# Side-chain substitutions in a minibinder against a Paenibacillus GP-PDE domain-containing protein

The target was a GP-PDE domain-containing protein from Paenibacillus.

Target sequence: MRNVERGIAHRGDLRNYPENTLSAFESAYRIGFKRIEFDVNMTKDGVPVVIHDPTLDRTTNATGLVKQYTWEQLKQFKIEEDECIPSLEEVLLALKGKVTMHIELKQIGHLYPGLEEKVIELLRKTDTYDQATLSSIDHYSLVKCRSVDEHIPLTPLIFGRTPSIFEFAKELKSKSIGLYFRYITPDYVDECEKHGISPGAATVNREEDLRHFIADPRVLICTEELELYKSLVNA

Starting binder sequence: MRRWTRDGNIIYALYGDILIIMHYDDKDKVYIYYLDKDGNLKRKIISAKLESDDEIDDLVEVAILLVLDDRYPGLI

Predicted starting complex, target first:
């Protein structure tokens, strides 16, 4: 895999635009990123929306839980610079044919009933299924995704190096995992390769750390420093 | 049983080795306390109404996501 194809723009170009917005995604694409990561929560009335926190307080002019508002209410709220919270459907249509989308489902426990089915339905409806992978820290959400769709790419997220992850990934028919970059040693990458797994390093922002992972073509690199990444892969 | 315990307007939840303590006031504010990986006390404040056990379940799951994001920055 070429170095330019291994970079994942974490929540878009969040250094120059508000995170998880259409402007941030368009900027990441224009910078030359072939992979964009974003986060999905769901409204009271079951509409998947692109926002990182399950709350509105940090990034918008509103307060409270995303789950407590309908889509019609939520789309009235503002992020910086007249940006609004996009629906998942709006993001899928904007990125169609442009990038591989790393879609993180912010499911935990029973917070968003039906999220998995609705996301997969939207990927089919918009004809963007072939450019998406679904990730989550809630591995039962990924089991649910597999029960809904036999082939959708799935990426478990783990907080530490868990030996049982390789057997789980095999059962999911997953080809990738994501974890904190400091736990990804060369020996661990060798182990991932033996299991046919591509590790994703998240989130790598320091120049020294970017240079380290750029040197190993087996690793996907999630970063917020898009211009720095671009300069390093072109040098 | 392991989800959360309530004592008046204080809610205790344990997620792995992370203790989350929450309390809410009559102005629909929820104060979320936890220790980060370095042992520093952190506080987050959110707006939420807590009128039922289902809303407390939702709050606990939300709090876990917020704490994990702070403890493992850039992972989720």

All structures and binding changes described here were computed, and none was confirmed by measurement.

## The binder's helix and C-terminal tail

The first mutant combined L68F, in the binder's helix, with Y72R, in the tail beyond it. Both original residues packed against target F159. Predicted binding fell sharply relative to the parent, here the starting design. No reliable bound arrangement emerged. Trading an aromatic ring for a positive charge beside F159 may have been costly, but the two substitutions could not be separated.

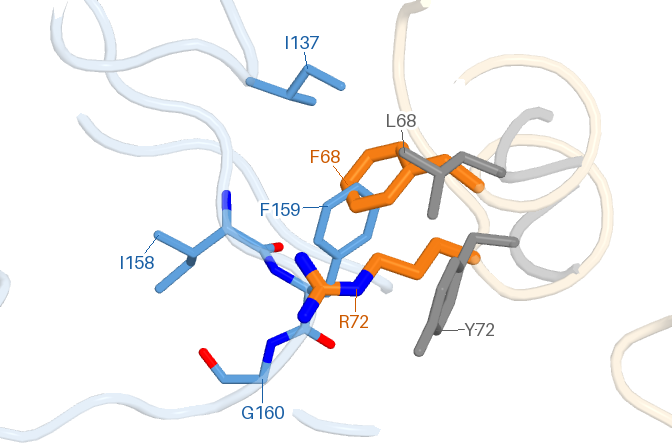
L68F and Y72R overlaid on the parent's pose near target I137, I158, F159 and G160, with old side chains gray, new ones orange and target residues blue. In every panel, a dashed line is a polar contact in that particular model; the description keeps to bonds found in a majority of the models.

L68F was next paired with L75M, replacing a tail leucine that lay against target F159 and L179. Predicted binding was diminished. F68 reached target I137 as well as F159, M75 added target L157 to the leucine's contacts, and binder I76 gained F159. This wider hydrophobic contact did not explain the decline.

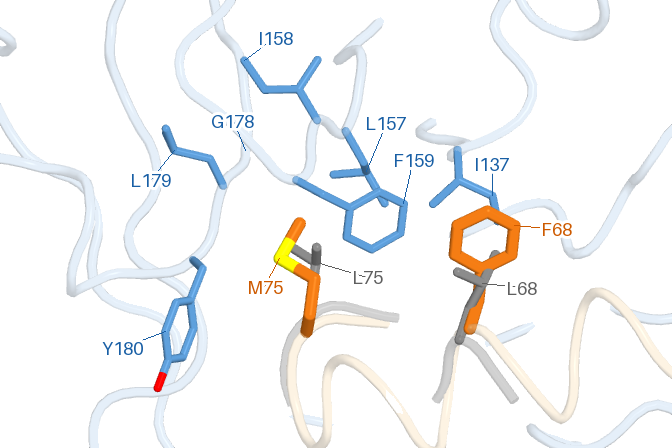
L75M and L68F shown with target I137, L157, F159, L179 and Y180.

Y15H changed a binder strand residue with no consistent target contact, while L65Y replaced a helix leucine resting on target P54 and I108. Together they rendered the modelled binder less sticky toward the target. H15 made no steady contact either. Y65 kept the leucine's partners, reached target K106 and formed hydrogen bonds to target H52, including its backbone. The ring may have fitted less comfortably than leucine, or Y15H may have disturbed the binder's fold.

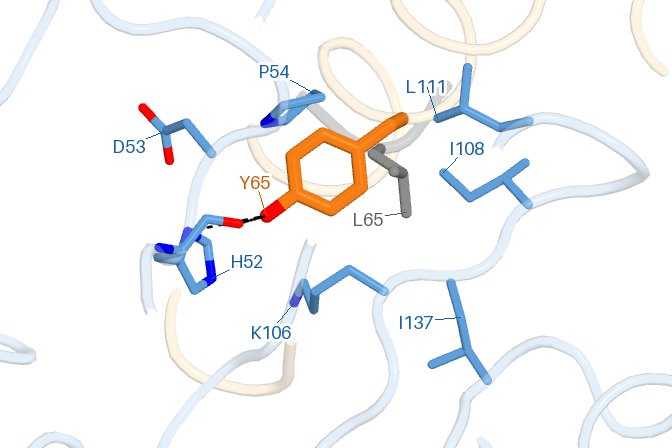
L65Y shown with target H52, P54, K106 and I108.

Another mutant joined L68F to D69M. Binder L68 had touched target F159, and D69 had formed a salt bridge with target R11 and a hydrogen bond with H52, despite lying near the like charge of target D53. This sequence was predicted to bind more loosely. F68 touched target I108 and F159, and binder G74 gained a backbone-to-backbone hydrogen bond with target T203, but M69 merely packed on H52. Losing the aspartate's polar partners perhaps outweighed relief of the repulsion, although L68F could also have been responsible.

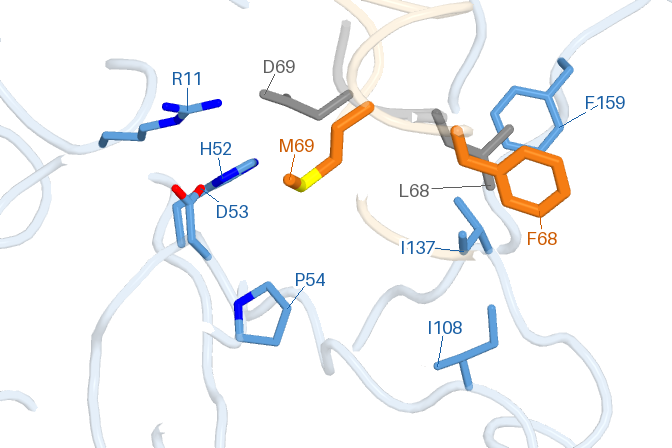
D69M and L68F shown with target R11, H52, D53, I108 and F159.

## The contacting strand and the helix face

S47N altered a binder strand serine touching target T63, and Y72K replaced the tyrosine on target F159. The pair appeared to hurt predicted binding badly. The binder had no dependable placement on the target. As with arginine, a positive side chain at position 72 was a plausible cause, though an unproven one.

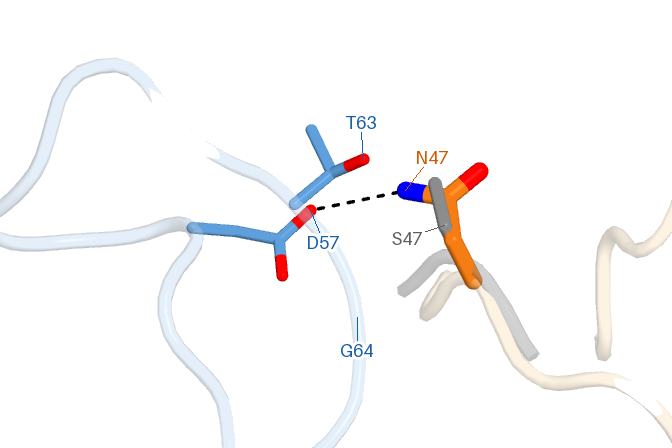
S47N shown with target D57, T63 and G64.

I64W and L65W changed adjacent helix residues of the binder. Both had touched target I108, and L65 also touched target P54. The substitutions left the computed hold much looser than the parent's. W64 had no consistent contact, while W65 spread over target H52, D53, P54 and I108. Binder L75 gained target Y180, but binder E61 lost its contact with target G109 and its hydrogen bonds to the backbone of H110 and L111. Two bulky indole rings probably shifted the helix on its seat.

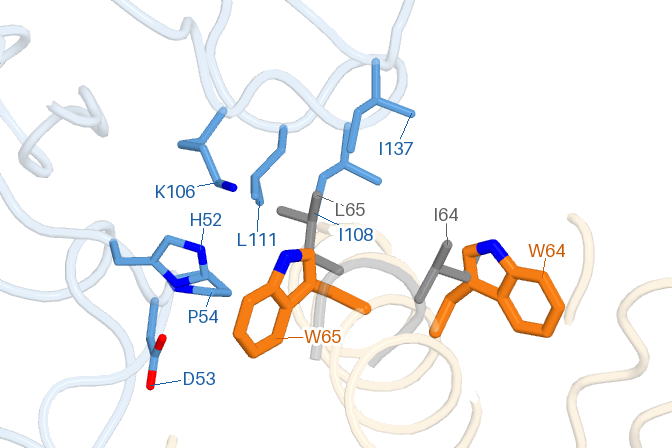
L65W and I64W shown with target H52, D53, P54, I108 and L111.

A48I enlarged a binder loop alanine that grazed target Q68. It came with V62Y, at a helix valine nestled against target P54, L65 and L111. Predicted binding moved steeply downward, and no convincing complex was obtained. Tyrosine may have been too large for the valine's hydrophobic niche, although crowding at position 48 was also possible.

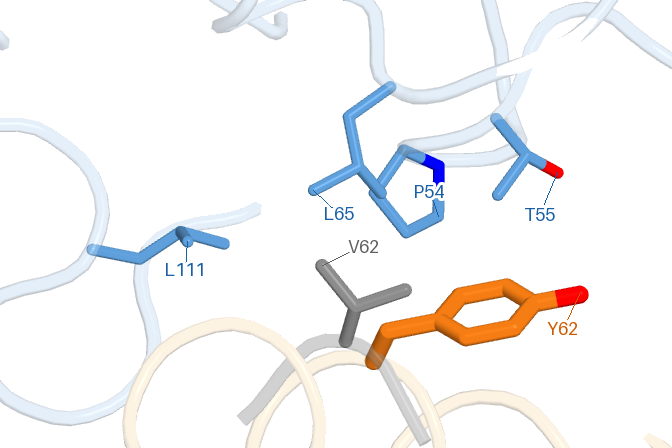
V62Y shown with target P54, T55, L65 and L111.

L65F was examined with Y72E, replacing the binder residues on target P54 and I108 and on target F159, respectively. Modelled binding was reduced. F65 added target H52, D53 and K106, and E72 still touched F159. However, binder I64 lost its contact with target I108, and binder D69 no longer packed on H52. The phenyl ring seemed to gain contacts at its neighbours' expense, and glutamate was probably a poorer partner for F159 than tyrosine.

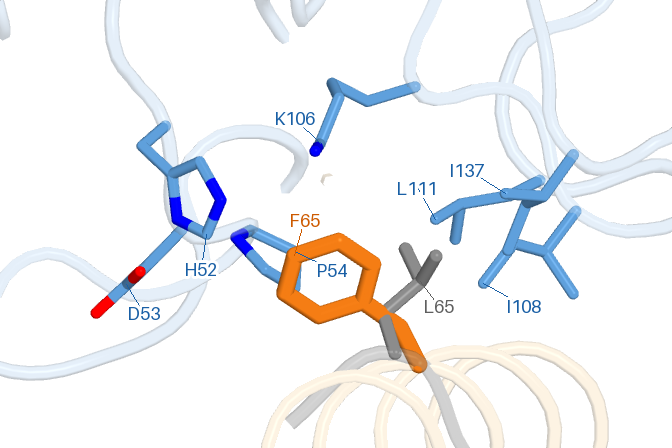
L65F shown with target H52, D53, P54, K106 and I108.

L68E replaced a binder leucine on target F159. Alongside it, I76T changed the terminal isoleucine, which packed on target I137 and hydrogen-bonded through its backbone to target R11 and H52. The pair made the binder far less sticky in the prediction. E68 stayed against F159, while T76 left I137, lay against target E104 and hydrogen-bonded to target H10, H52 and K106. Elsewhere, binder I46 gained target D57, binder G74 gained a backbone-to-backbone bond with target T203, and binder E61 lost target G109. The new hydrogen bonds apparently did not repay the cost of putting polar groups where hydrophobic ones had packed.

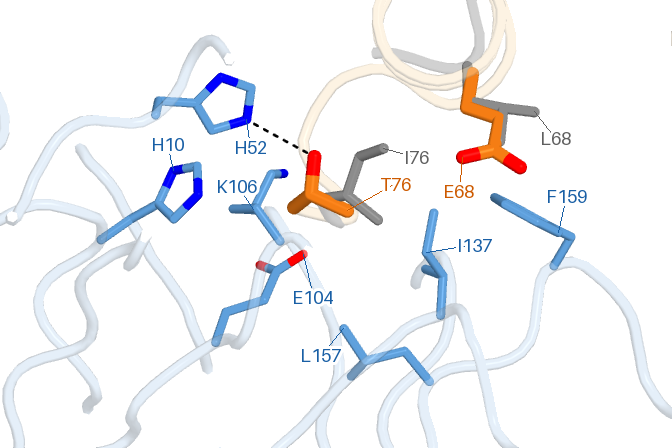
I76T and L68E shown with target H10, H52, E104, K106, I137 and F159.

L65F, at the leucine on target P54 and I108, was also combined with Y72G, which removed the side chain touching target F159. This sequence was predicted to bind much more loosely, and it found no well-defined position on the target. Because it differed from the L65F/Y72E mutant only at position 72, glycine was evidently the poorer choice in that background. It offered no side chain to F159 and probably made the tail more flexible.

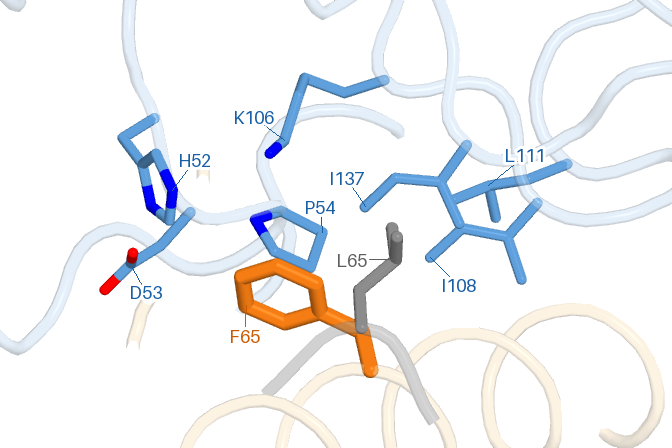
L65F shown with target H52, P54, K106 and I108.

## The rim around target T63, K67 and Q68

S47L replaced the binder serine on target T63, and K49R replaced a loop lysine that only brushed target Q68. The combination seemed to hurt predicted binding. L47 still touched T63 without finding another partner, and the backbone of R49 formed a hydrogen bond to Q68. These contacts gave no clear reason for the loss.

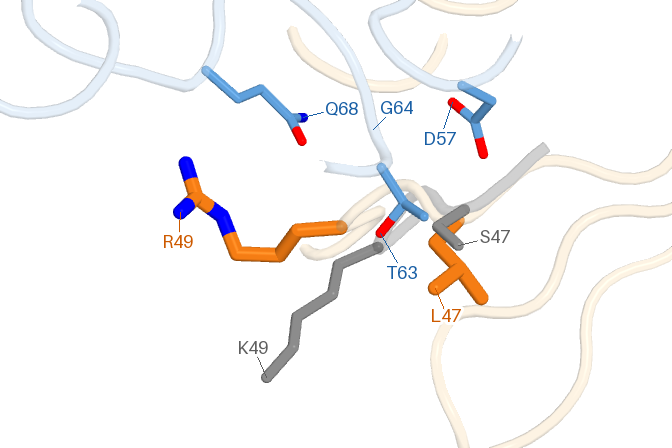
S47L and K49R shown with target D57, T63, G64 and Q68.

S47N, again at the serine on target T63, was paired with D58N. Binder D58, in the helix, packed on target K67 and L111 and formed a salt bridge with K67. The computed hold was looser than the parent's. N47 kept T63, and N58 kept both packing partners but offered K67 only a neutral hydrogen bond. Loss of the charge pair was a likely cause, though S47N may have contributed. Since this mutant still docked, the earlier collapse of S47N/Y72K pointed more toward Y72K.

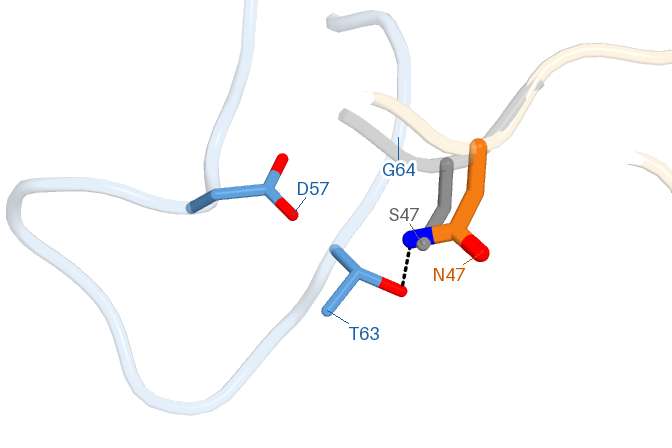
S47N shown with target D57, T63 and G64.

## The helix, terminus and neighbouring loops

E61N shortened a binder glutamate that packed on target I108, G109 and L111 and hydrogen-bonded to the backbone of H110 and L111. I76V trimmed the terminal isoleucine, which touched target I137 and bonded through its backbone to target R11 and H52. Predicted binding moved upward, and this mutant became the parent.

N61 packed on I108 and L111 and hydrogen-bonded to the I108 backbone. V76 kept I137 and added target F159, its backbone now bonding to target H52 and K106, while binder L75 gained target L157. Valine, unlike threonine, was smaller without being polar, which may have let the tail settle more snugly. Neither substitution was tested alone, so the credit could not be divided.

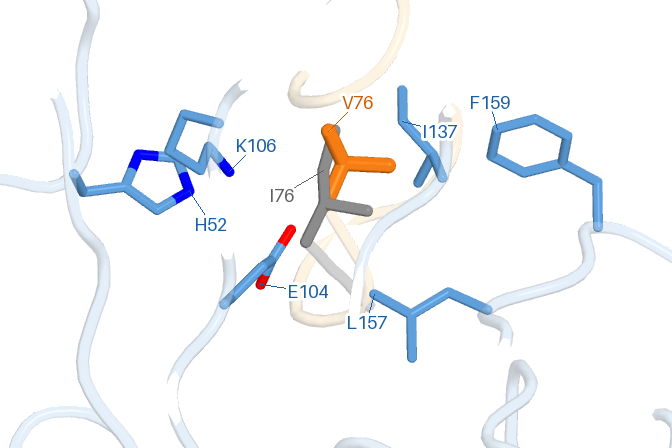
I76V shown with target H52, K106, I137 and F159.

On this parent, A48L was examined with D58F. Binder A48 had made only glancing contact with target Q68, whereas D58 paired with target K67 and packed on L111. Predicted binding was greatly diminished, with no trustworthy bound structure. Phenylalanine, like asparagine, could not form the salt bridge, and it added bulk as well. This was also the second time that enlarging A48 had accompanied a severe loss, so either site could have been responsible.

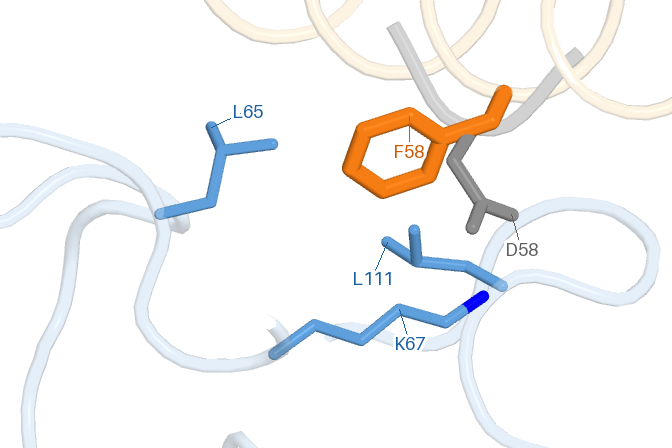
D58F shown with target L65, K67 and L111.

S47T added a methyl group to the binder serine on target T63, and E55D shortened a helix glutamate with no consistent target contact. The pair rendered the modelled binder stickier, and this mutant became the parent, retaining E61N and I76V.

T47 touched both T63 and target G64, while D55 just grazed target Q68. Binder A48 gained packing on target L65, and the backbone of binder K49 bonded to Q68. Threonine favors strand conformations and may have seated this segment better than leucine or asparagine could, although E55D might have shared in the gain.

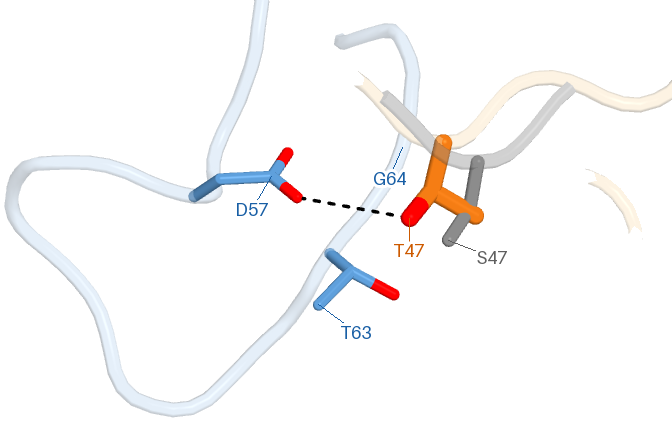
S47T shown with target D57, T63 and G64.

N9R and E51K introduced positive charges at two binder loop positions that had no steady contact with the target. The sequence containing them was predicted to bind about as tightly as the parent, which was retained. Neither new side chain engaged the target consistently, which probably explained the lack of effect.

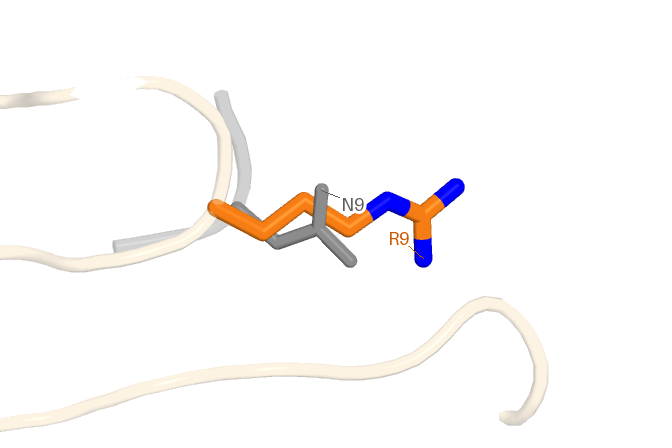
N9R, with no target residue close enough to be drawn.

## What the target wanted from a binder

The best design carried S47T, E55D, E61N and I76V. It was predicted to bind far better than the starting design, with a confidently modelled interface.

Final binder sequence: MRRWTRDGNIIYALYGDILIIMHYDDKDKVYIYYLDKDGNLKRKIITAKLESDDDIDDLVNVAILLVLDDRYPGLV

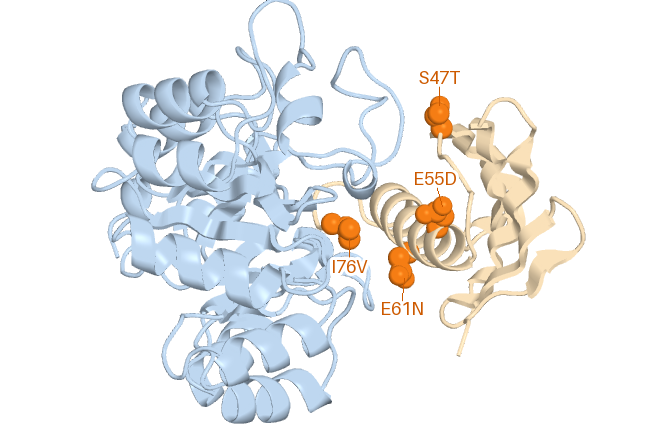
The final complex, with the target pale blue, the binder pale orange and the side chains that differ from the start as orange spheres.

The predictions favored aliphatic side chains on the binder's helix face: V62 against target P54, L65 and L111, I64 against target I108, and L65 against target P54 and I108. Around target F159 they favored binder L68, an aromatic Y72, L75 and a compact hydrophobic V76, whose backbone bonded to target H52 and K106.

At the rim, the preferred binder residues were an acidic D58 opposite target K67, a small T47 on target T63 and G64, and a small A48 on target L65. N61 served beside target I108 and L111, though its hydrogen bond did not persist in the final model. Binder D69 likewise kept its packing on target H52 but no longer showed its salt bridge or hydrogen bond.

The predictions disfavored mutants with new aromatic rings along the helix face, charged or polar replacements in the hydrophobic patch around target F159, glycine at binder position 72, or no negative charge at position 58. Because substitutions came in pairs, these preferences remained inferences. Added contacts often accompanied weaker predicted binding, and both gains came from modest changes in side-chain size.